# Tuning a minibinder against a DUF433 protein

A phenylalanine on one of the target's helices offers its ring to the binder, with an isoleucine and a leucine extending the nonpolar patch beside it. The target is a bacterial DUF433 domain-containing protein, and the binder is a helical minibinder of 79 residues.

Target sequence: MEWRTYISADQNVLLGKPTVKGTRISVEHIIGLLAQGWTEKQILENHPRLTKESLQAVFSYIQECLKDGLLYSNA

Starting binder: SRNREFLKQVLKAEGFMLYEEEGSEDPEKYKRALRRFLKRSGVAKYYSEEELEELVEEAVSEVLARIRARKAAAKKAQQ

Modelled complex:
């Protein structure tokens, strides 16, 4: 999954935190919702700018961060 | 630590997504899938096997408890 199409870090958006491109929705926020048991359907219904592909990209991005030992560089 | 807690959040997210696909409430299916996920992710370089197994067990327990609670609440709301 090519997550770079969907995920960006822009200094003008949430001070450079990873977000879904073109939105102010952070990767961290989405993972938190999923960890609380939100379904893909619930997330998409409450975040109309997100797509199924952008959610898949979030998880692909996280998997790559885990592989590199860069867990959530948001300090 | 913060990294441990967020790793558990990632495991829980993976567990809920597996539930969306399979609908199973068998704890062993989730444990096997999450162990495979952790192995593929390469986090074993940063965590002991004992800590990773503890995280898997915690995540599976919390996911299944939440699913069961959600089902109970949905059943009550239909009354």
């Amino acid at each position: 999954m090519e997550w770079r199409t969907y995920i960006s870090a822009d200094q003008n958006v949430l001070l450079g935190k990873p977000t879904v491109k073109g939105t102010r929705i952070s990767v961290e926020h989405i993972i938190g919702l999923l960890a609380q048991g939100w379904t893909e359907k619930q997330i998409l219904e409450n975040h109309p700018r997100l797509t199924k592909e952008s959610l898949q990209a979030v998880f692909s991005y996280i998997q790559e961060c885990l592989k590199d030992g860069l867990l959530y560089s948001n300090a | 630590s913060r990294n441990r807690e967020f790793l558990k959040q990632v495991l829980k997210a993976e567990g809920f997504m597996l539930y969306e696909e399979e609908g199973s409430e068998d704890p062993e299916k989730y444990k096997r899938a999450l162990r495979r996920f952790l192995k593929r992710s390469g986090v074993a370089k940063y965590y002991s096997e004992e800590e990773l197994e503890e995280l898997v067990e915690e995540a599976v327990s919390e996911v299944l408890a939440r699913i069961r609670a959600r089902k109970a609440a949905a059943k009550k709301a239909q009354q």

All structures and binding changes here come from computation, not from laboratory measurement.

Initially, the binder's helix 1 lies across the target's I31, L34, A35, F59 and I62. Helix 2 and the loop after it cover the region around target L66, while helix 3 reaches the backbone of target Q36 and G37. Each step alters the template, meaning the best design so far. Substitutions always refer to the binder.

## Step 1: F6M/F16L

In helix 1, F6 rests against target E28, I31, I62 and Y72, and F16 against A35, Q36 and G37. Per the model, F6M/F16L probably impairs recognition severely, and no reliable pose emerges. Both replacements remain hydrophobic, so ring shape may matter at one or both positions.

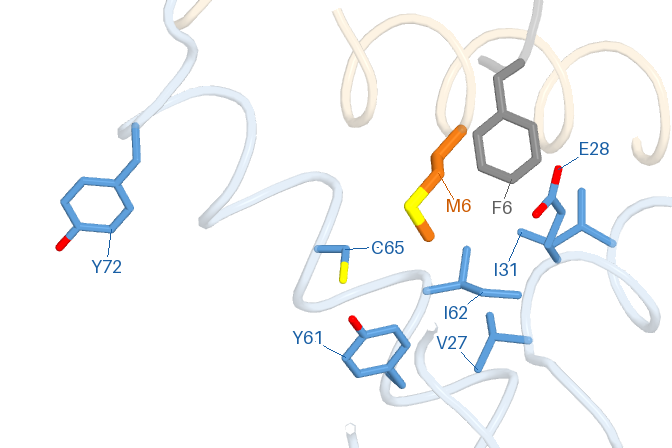
F6M, with the old side chain gray, the new one orange, and target residues including E28, I31, I62 and Y72 blue. Each close-up shows one of several predicted models, with close polar atoms joined by dashes; the text counts only contacts that most of the models share.

## Step 2: F6G/V43I

F6 loses its side chain altogether, while V43, a loop residue touching target L66, grows by one carbon. After F6G/V43I, predicted affinity is much lower. The binder cannot be placed with confidence. Glycine plausibly leaves a cavity and weakens the helix, though isoleucine may contribute.

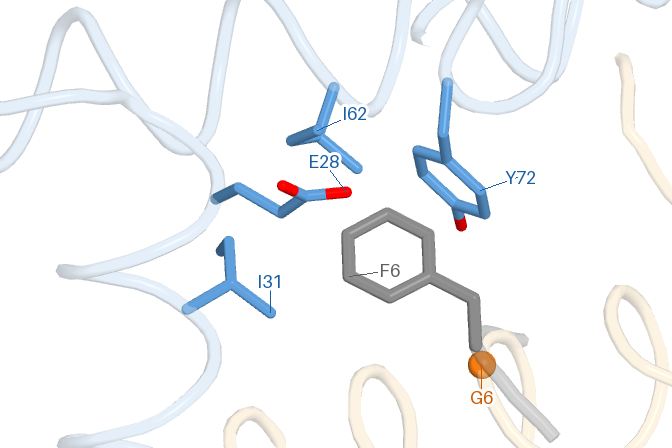
F6G laid onto the template's pose, beside target E28, I31, I62 and Y72.

## Step 3: F16A

The ring covering target A35, Q36 and G37 is cut back to a methyl group. Engineered into the template, F16A greatly loosens modelled binding and leaves the pose uncertain. This stretch of target seems to need a broad, flat partner.

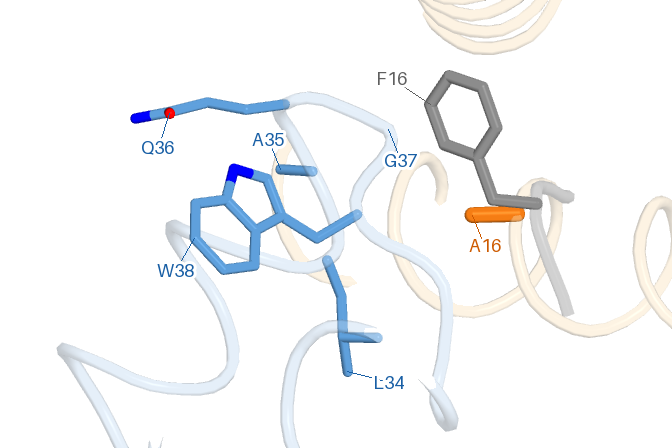
F16A beside target L34 through W38.

## Step 4: K12D/Y46T

K12 in helix 1 leans on target A35, and Y46 in the loop meets target D68 and G69. The binder bearing K12D/Y46T is predicted to stick far worse than the template. There is no dependable pose to inspect, but either shorter side chain may fail to reach its partners.

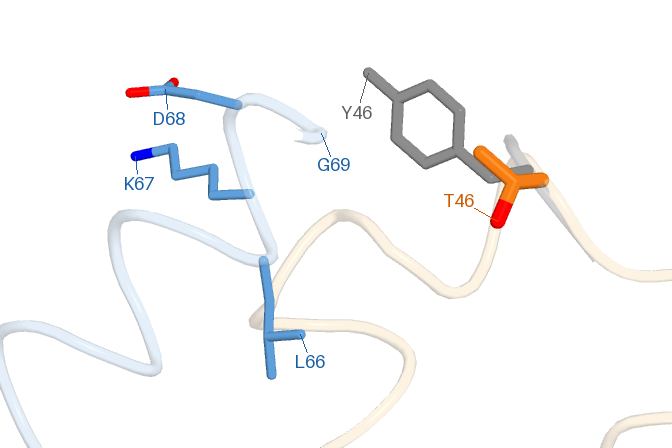
Y46T laid onto the template's pose, beside target L66 through G69.

## Step 5: S41V

S41, at the end of helix 2, touches target L66 and shares a backbone hydrogen bond with target K67. Grafting S41V onto the template improves its predicted grip, and this variant becomes the template.

V41 keeps the L66 contact without that hydrogen bond. Binder V10 now reaches L66 too, although binder F6, E14 and F37 shed some packing. A nonpolar side chain probably suits the neighbouring leucine better than a hydroxyl does.

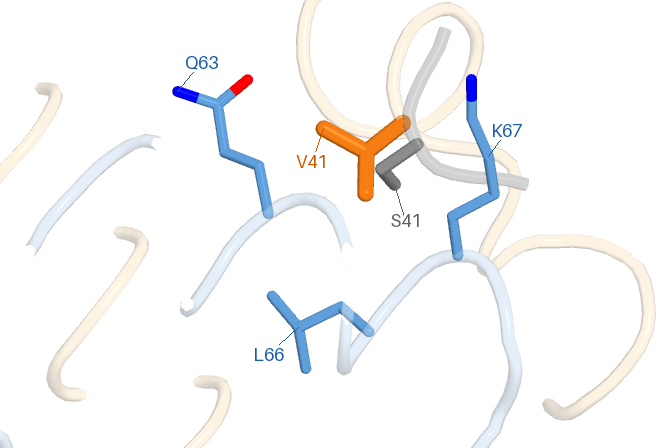
S41V beside target Q63, L66 and K67.

## Step 6: R2L

R2, early in helix 1, forms a salt bridge with target E28 and touches target A75. R2L compromises predicted affinity and is dropped. Leucine only grazes target N74, and binder V10 and Y46 lose target L66 and D68, respectively. The missing charge pair is the likeliest cause.

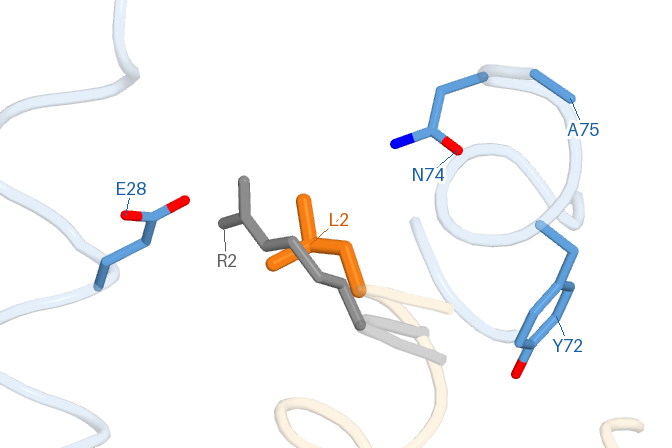
R2L beside target E28, Y72, N74 and A75.

## Step 7: S24N/R40D/R66K

Loop residue S24 and helix 2 residue R40 have no consistent target partner, while R66 in helix 3 hydrogen-bonds to the backbone of target Q36. Per the model, S24N/R40D/R66K probably leaves recognition about intact, and the template stays. K66 merely brushes Q36, suggesting that the arginine's bond is dispensable.

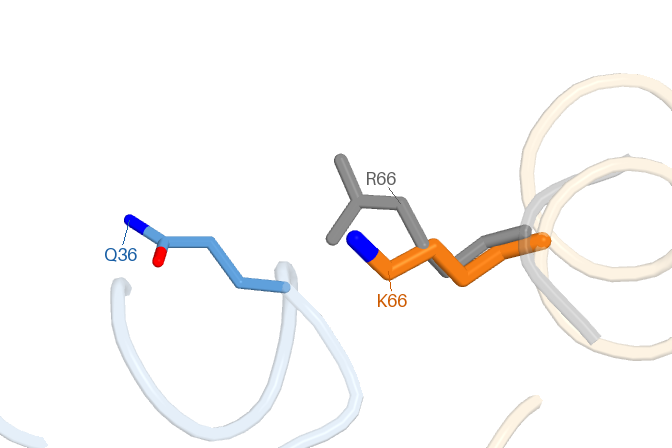
R66K beside target Q36.

## Step 8: V10I/E22D/V43A

In helix 1, V10 sits against target F59, I62 and L66, and E22 makes no lasting contact. V43 touches target L66 from the loop. After V10I/E22D/V43A, computed affinity is higher, and all three carry forward.

I10 meets the same partners with an extra carbon, D22 stays clear, and A43 lightly touches target Y72. Binder F37 regains target L66, while binder L7 loses it. Fuller packing at position 10 or less crowding at 43 could explain the gain; this step cannot separate them.

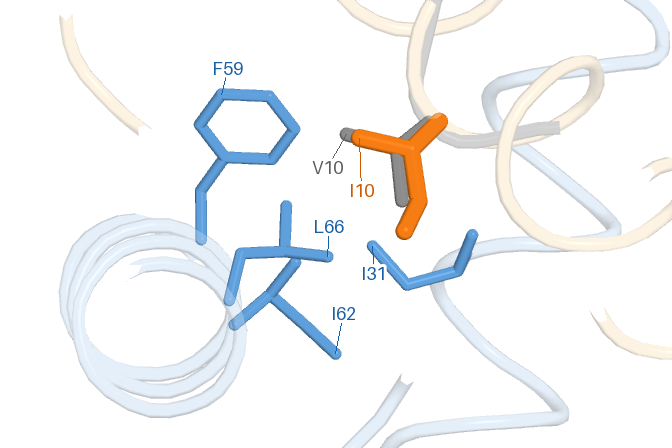
V10I beside target I31, F59, I62 and L66.

## Step 9: V41A/R66E

V41 now lies against target L66 and K67, and R66 still bonds to target Q36. Engineered into the template, V41A/R66E loosens predicted binding. A41 keeps L66 and makes a backbone hydrogen bond to target Y72, but loses K67. E66 disengages, as expected of a carboxylate facing a backbone carbonyl. Either loss could be responsible.

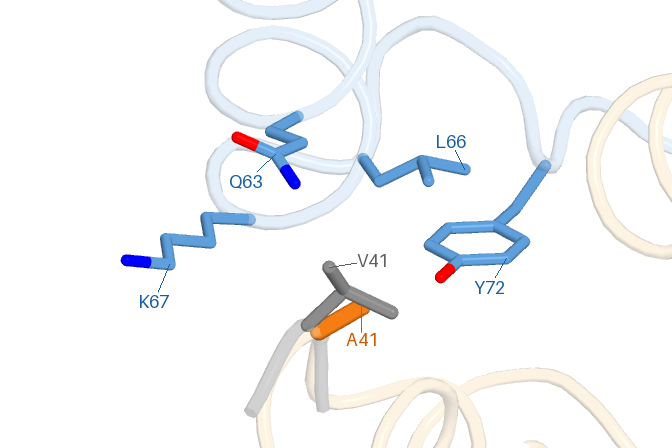
V41A beside target Q63, L66, K67 and Y72.

## Step 10: R4L

R4 in helix 1 has no persistent contact with the target. The binder bearing R4L is expected to stick much worse than the template. Leucine finds no partner either, yet the pose shifts and binder N3 loses a hydrogen bond to the backbone of target Y72. Direct contacts do not explain the shift.

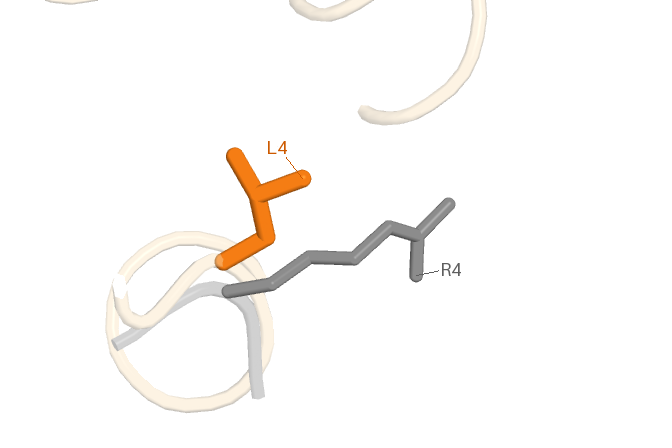
R4L, with no target residue near enough to draw.

## Step 11: G42V

G42, in the loop just after helix 2, skims target Y72. Grafting G42V onto the template sharply loosens its modelled grip, with no trustworthy pose remaining. Glycine can adopt backbone angles that valine resists, so the turn may be distorted or simply overcrowded.

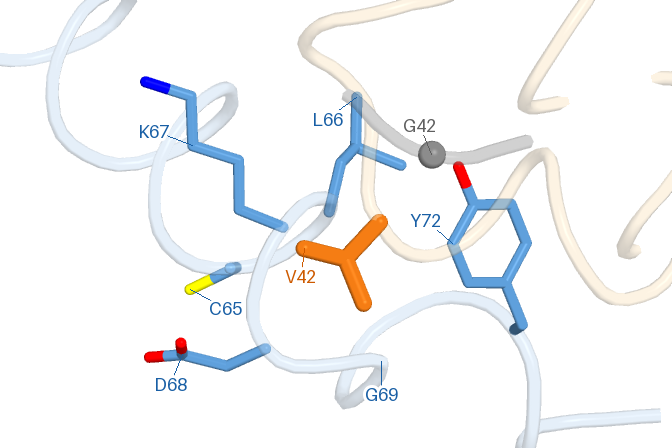
G42V laid onto the template's pose, beside target C65 through G69 and Y72.

## Step 12: Q9Y/Y47W

Q9 in helix 1 contacts target A35, and Y47 in the loop rests on target Y72. Q9Y/Y47W badly compromises predicted affinity, and the binder's placement becomes uncertain. Both side chains grow, and either may exceed the room available.

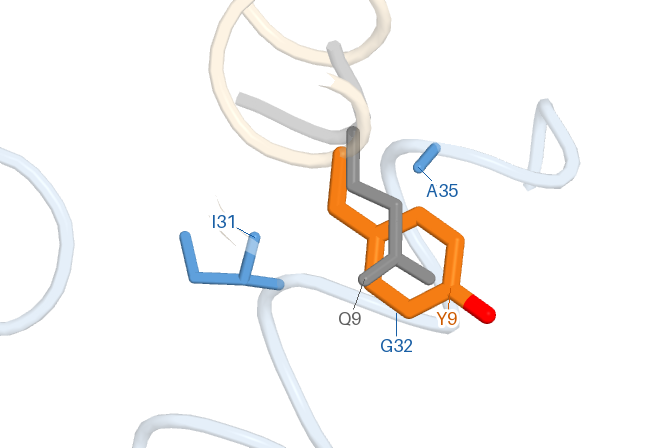
Q9Y beside target I31, G32 and A35.

## Step 13: K12A/R70F

K12 touches target A35, and R70 in helix 3 hydrogen-bonds to the backbone of target G37. Per the model, K12A/R70F probably impairs recognition greatly. No convincing complex forms. Phenylalanine cannot donate that bond and alanine has little reach, so both are suspects.

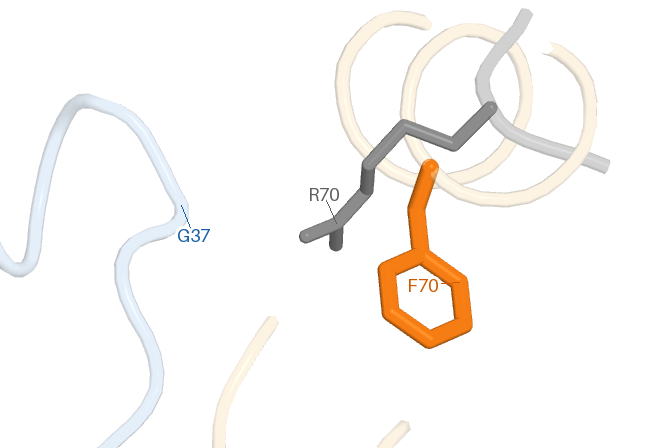
R70F laid onto the template's pose, beside target G37.

## Step 14: L18R/R66K

L18 in helix 1 has no regular target partner, and R66 bonds to the backbone of target Q36. After L18R/R66K, predicted affinity is higher, and the pair joins the template.

R18 stays off the target, K66 grazes Q36, and binder L7 recovers target L66. Because R66K was part of a neutral set in step 7, an indirect effect of L18R is plausible, but neither is tested alone.

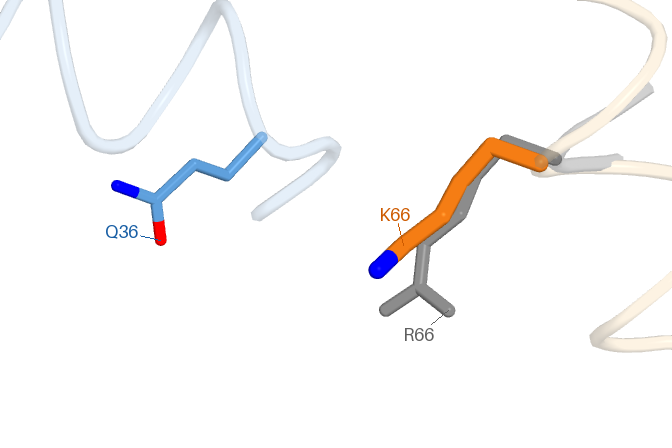
R66K beside target Q36.

## Step 15: S1Q/R40W/V41D

The terminal S1 is free of the target, and R40 brushes target Q63 and K67. V41 contacts target L66 and K67, its backbone now bonding to Y72. Engineered into the template, S1Q/R40W/V41D drastically loosens computed binding.

None of the new residues holds a contact, and binder R2, L7 and I10 lose target E28, L66 and F59, respectively. Aspartate's charge beside L66 is a likely cause, though tryptophan's bulk may add to it.

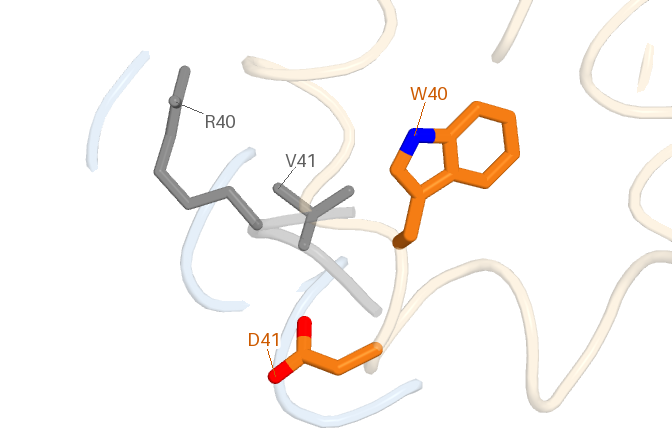
V41D and R40W, with the old binder laid onto the new pose and no target residue near enough to draw.

## Step 16: A43V

A43, now settled against target Y72, reverts to the starting valine. The binder bearing A43V is predicted to stick far worse than the template. Valine contacts target L66 instead, while binder R2 loses its salt bridge and binder N3 its bond to Y72. This isolates the value of alanine in the present template, where it probably leaves room for the target's C-terminal tail.

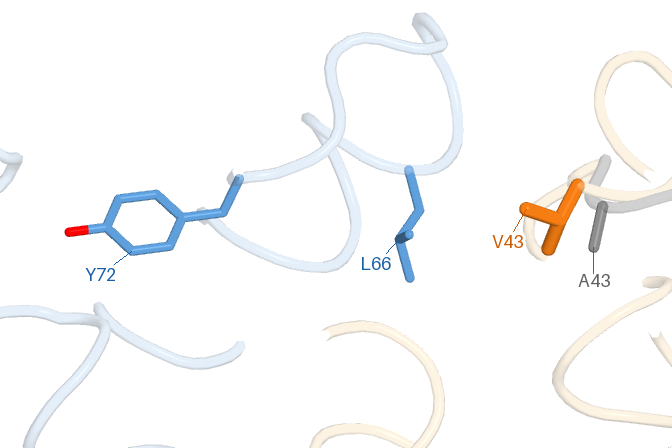
A43V beside target L66 and Y72.

## Step 17: F16S

F16 still covers target A35, Q36 and G37. Grafting F16S onto the template greatly loosens its predicted grip. Serine hydrogen-bonds to the backbone of target L34, but the ring's packing disappears, as does that of binder R70 against G37. Together with F16A, this suggests that a small side chain cannot replace the aromatic surface, even with a new polar bond.

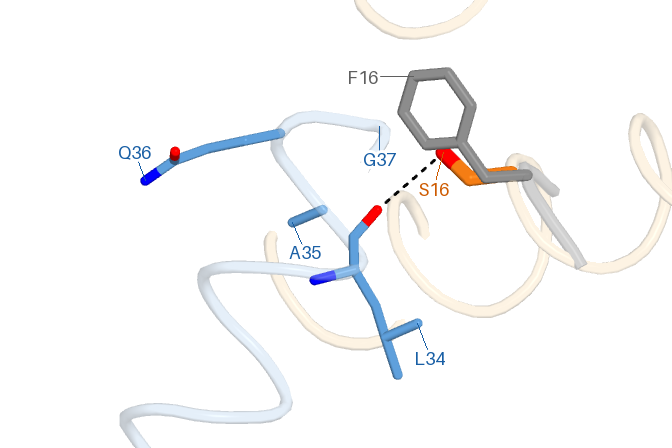
F16S beside target L34 through G37.

## Step 18: N3A/L7I

In helix 1, N3 touches target Y72 and bonds to the backbones of Y72 and S73, while L7 meets target L66. N3A/L7I boosts predicted affinity and enters the template.

A3 nestles against target S73 and N74, and I7 against L71 and Y72. The backbones of binder R2 and A3 bond to target N74, binder F6 gains target L71, and binder Y47 bonds to the backbone of Y72. The pair appears to seat the target's tail more snugly, with neither substitution's share isolated.

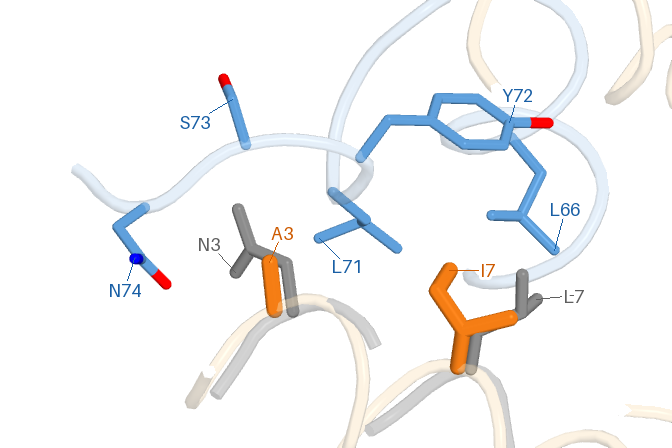
N3A and L7I beside target L66 and L71 through N74.

## Step 19: Y47R

Loop residue Y47 both rests on target Y72 and bonds to its backbone. Per the model, Y47R probably impairs recognition severely. Arginine retains both interactions, but binder R2 and A3 lose their backbone bonds to target N74. The rigid ring may position the tail in a way that a flexible, charged chain cannot.

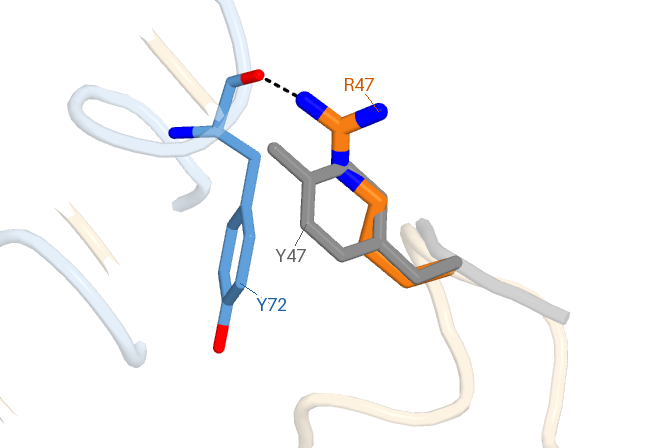
Y47R beside target Y72.

## The resulting design

The best design comes from step 18 and carries N3A/L7I/V10I/L18R/E22D/S41V/V43A/R66K. It is predicted to bind far better than the starting binder, with a confidently modelled interface.

Final binder: SRAREFIKQILKAEGFMRYEEDGSEDPEKYKRALRRFLKRVGAAKYYSEEELEELVEEAVSEVLAKIRARKAAAKKAQQ

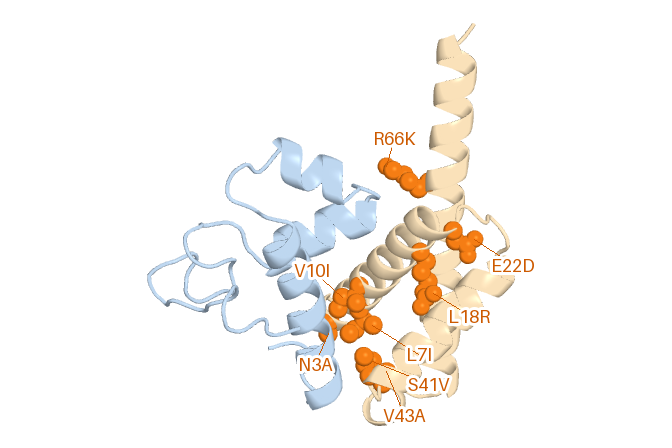
The whole final complex, with the target pale blue, the binder pale orange, and side chains that differ from the start as orange spheres.

## What this target wants from a binder

The predictions favor a hydrophobic centre, with binder I10, M17, F37 and V41 covering the patch formed by target F59, I62 and L66. They favor phenylalanine at binder position 16, over target A35 through G37, and probably at position 6, beside target I31, although F6 is never changed alone.

At the edges, the models favor a positive charge at binder position 2, near target E28, though the salt bridge is absent from the final interface. More tentatively, they favor a hydrogen-bond donor at 70 for the backbone of target Q36 and G37, while 66 accepts lysine or arginine. The target's tail, L71 through N74, is best accommodated by small binder residues at 42 and 43, tyrosine at 47, and A3 paired with I7.

The predictions argue against shrinking binder F16, putting valine at 42 or 43, placing charge at 47 and probably 41, or exchanging R2 or R4 for leucine, even though R4 has no lasting contact with the target.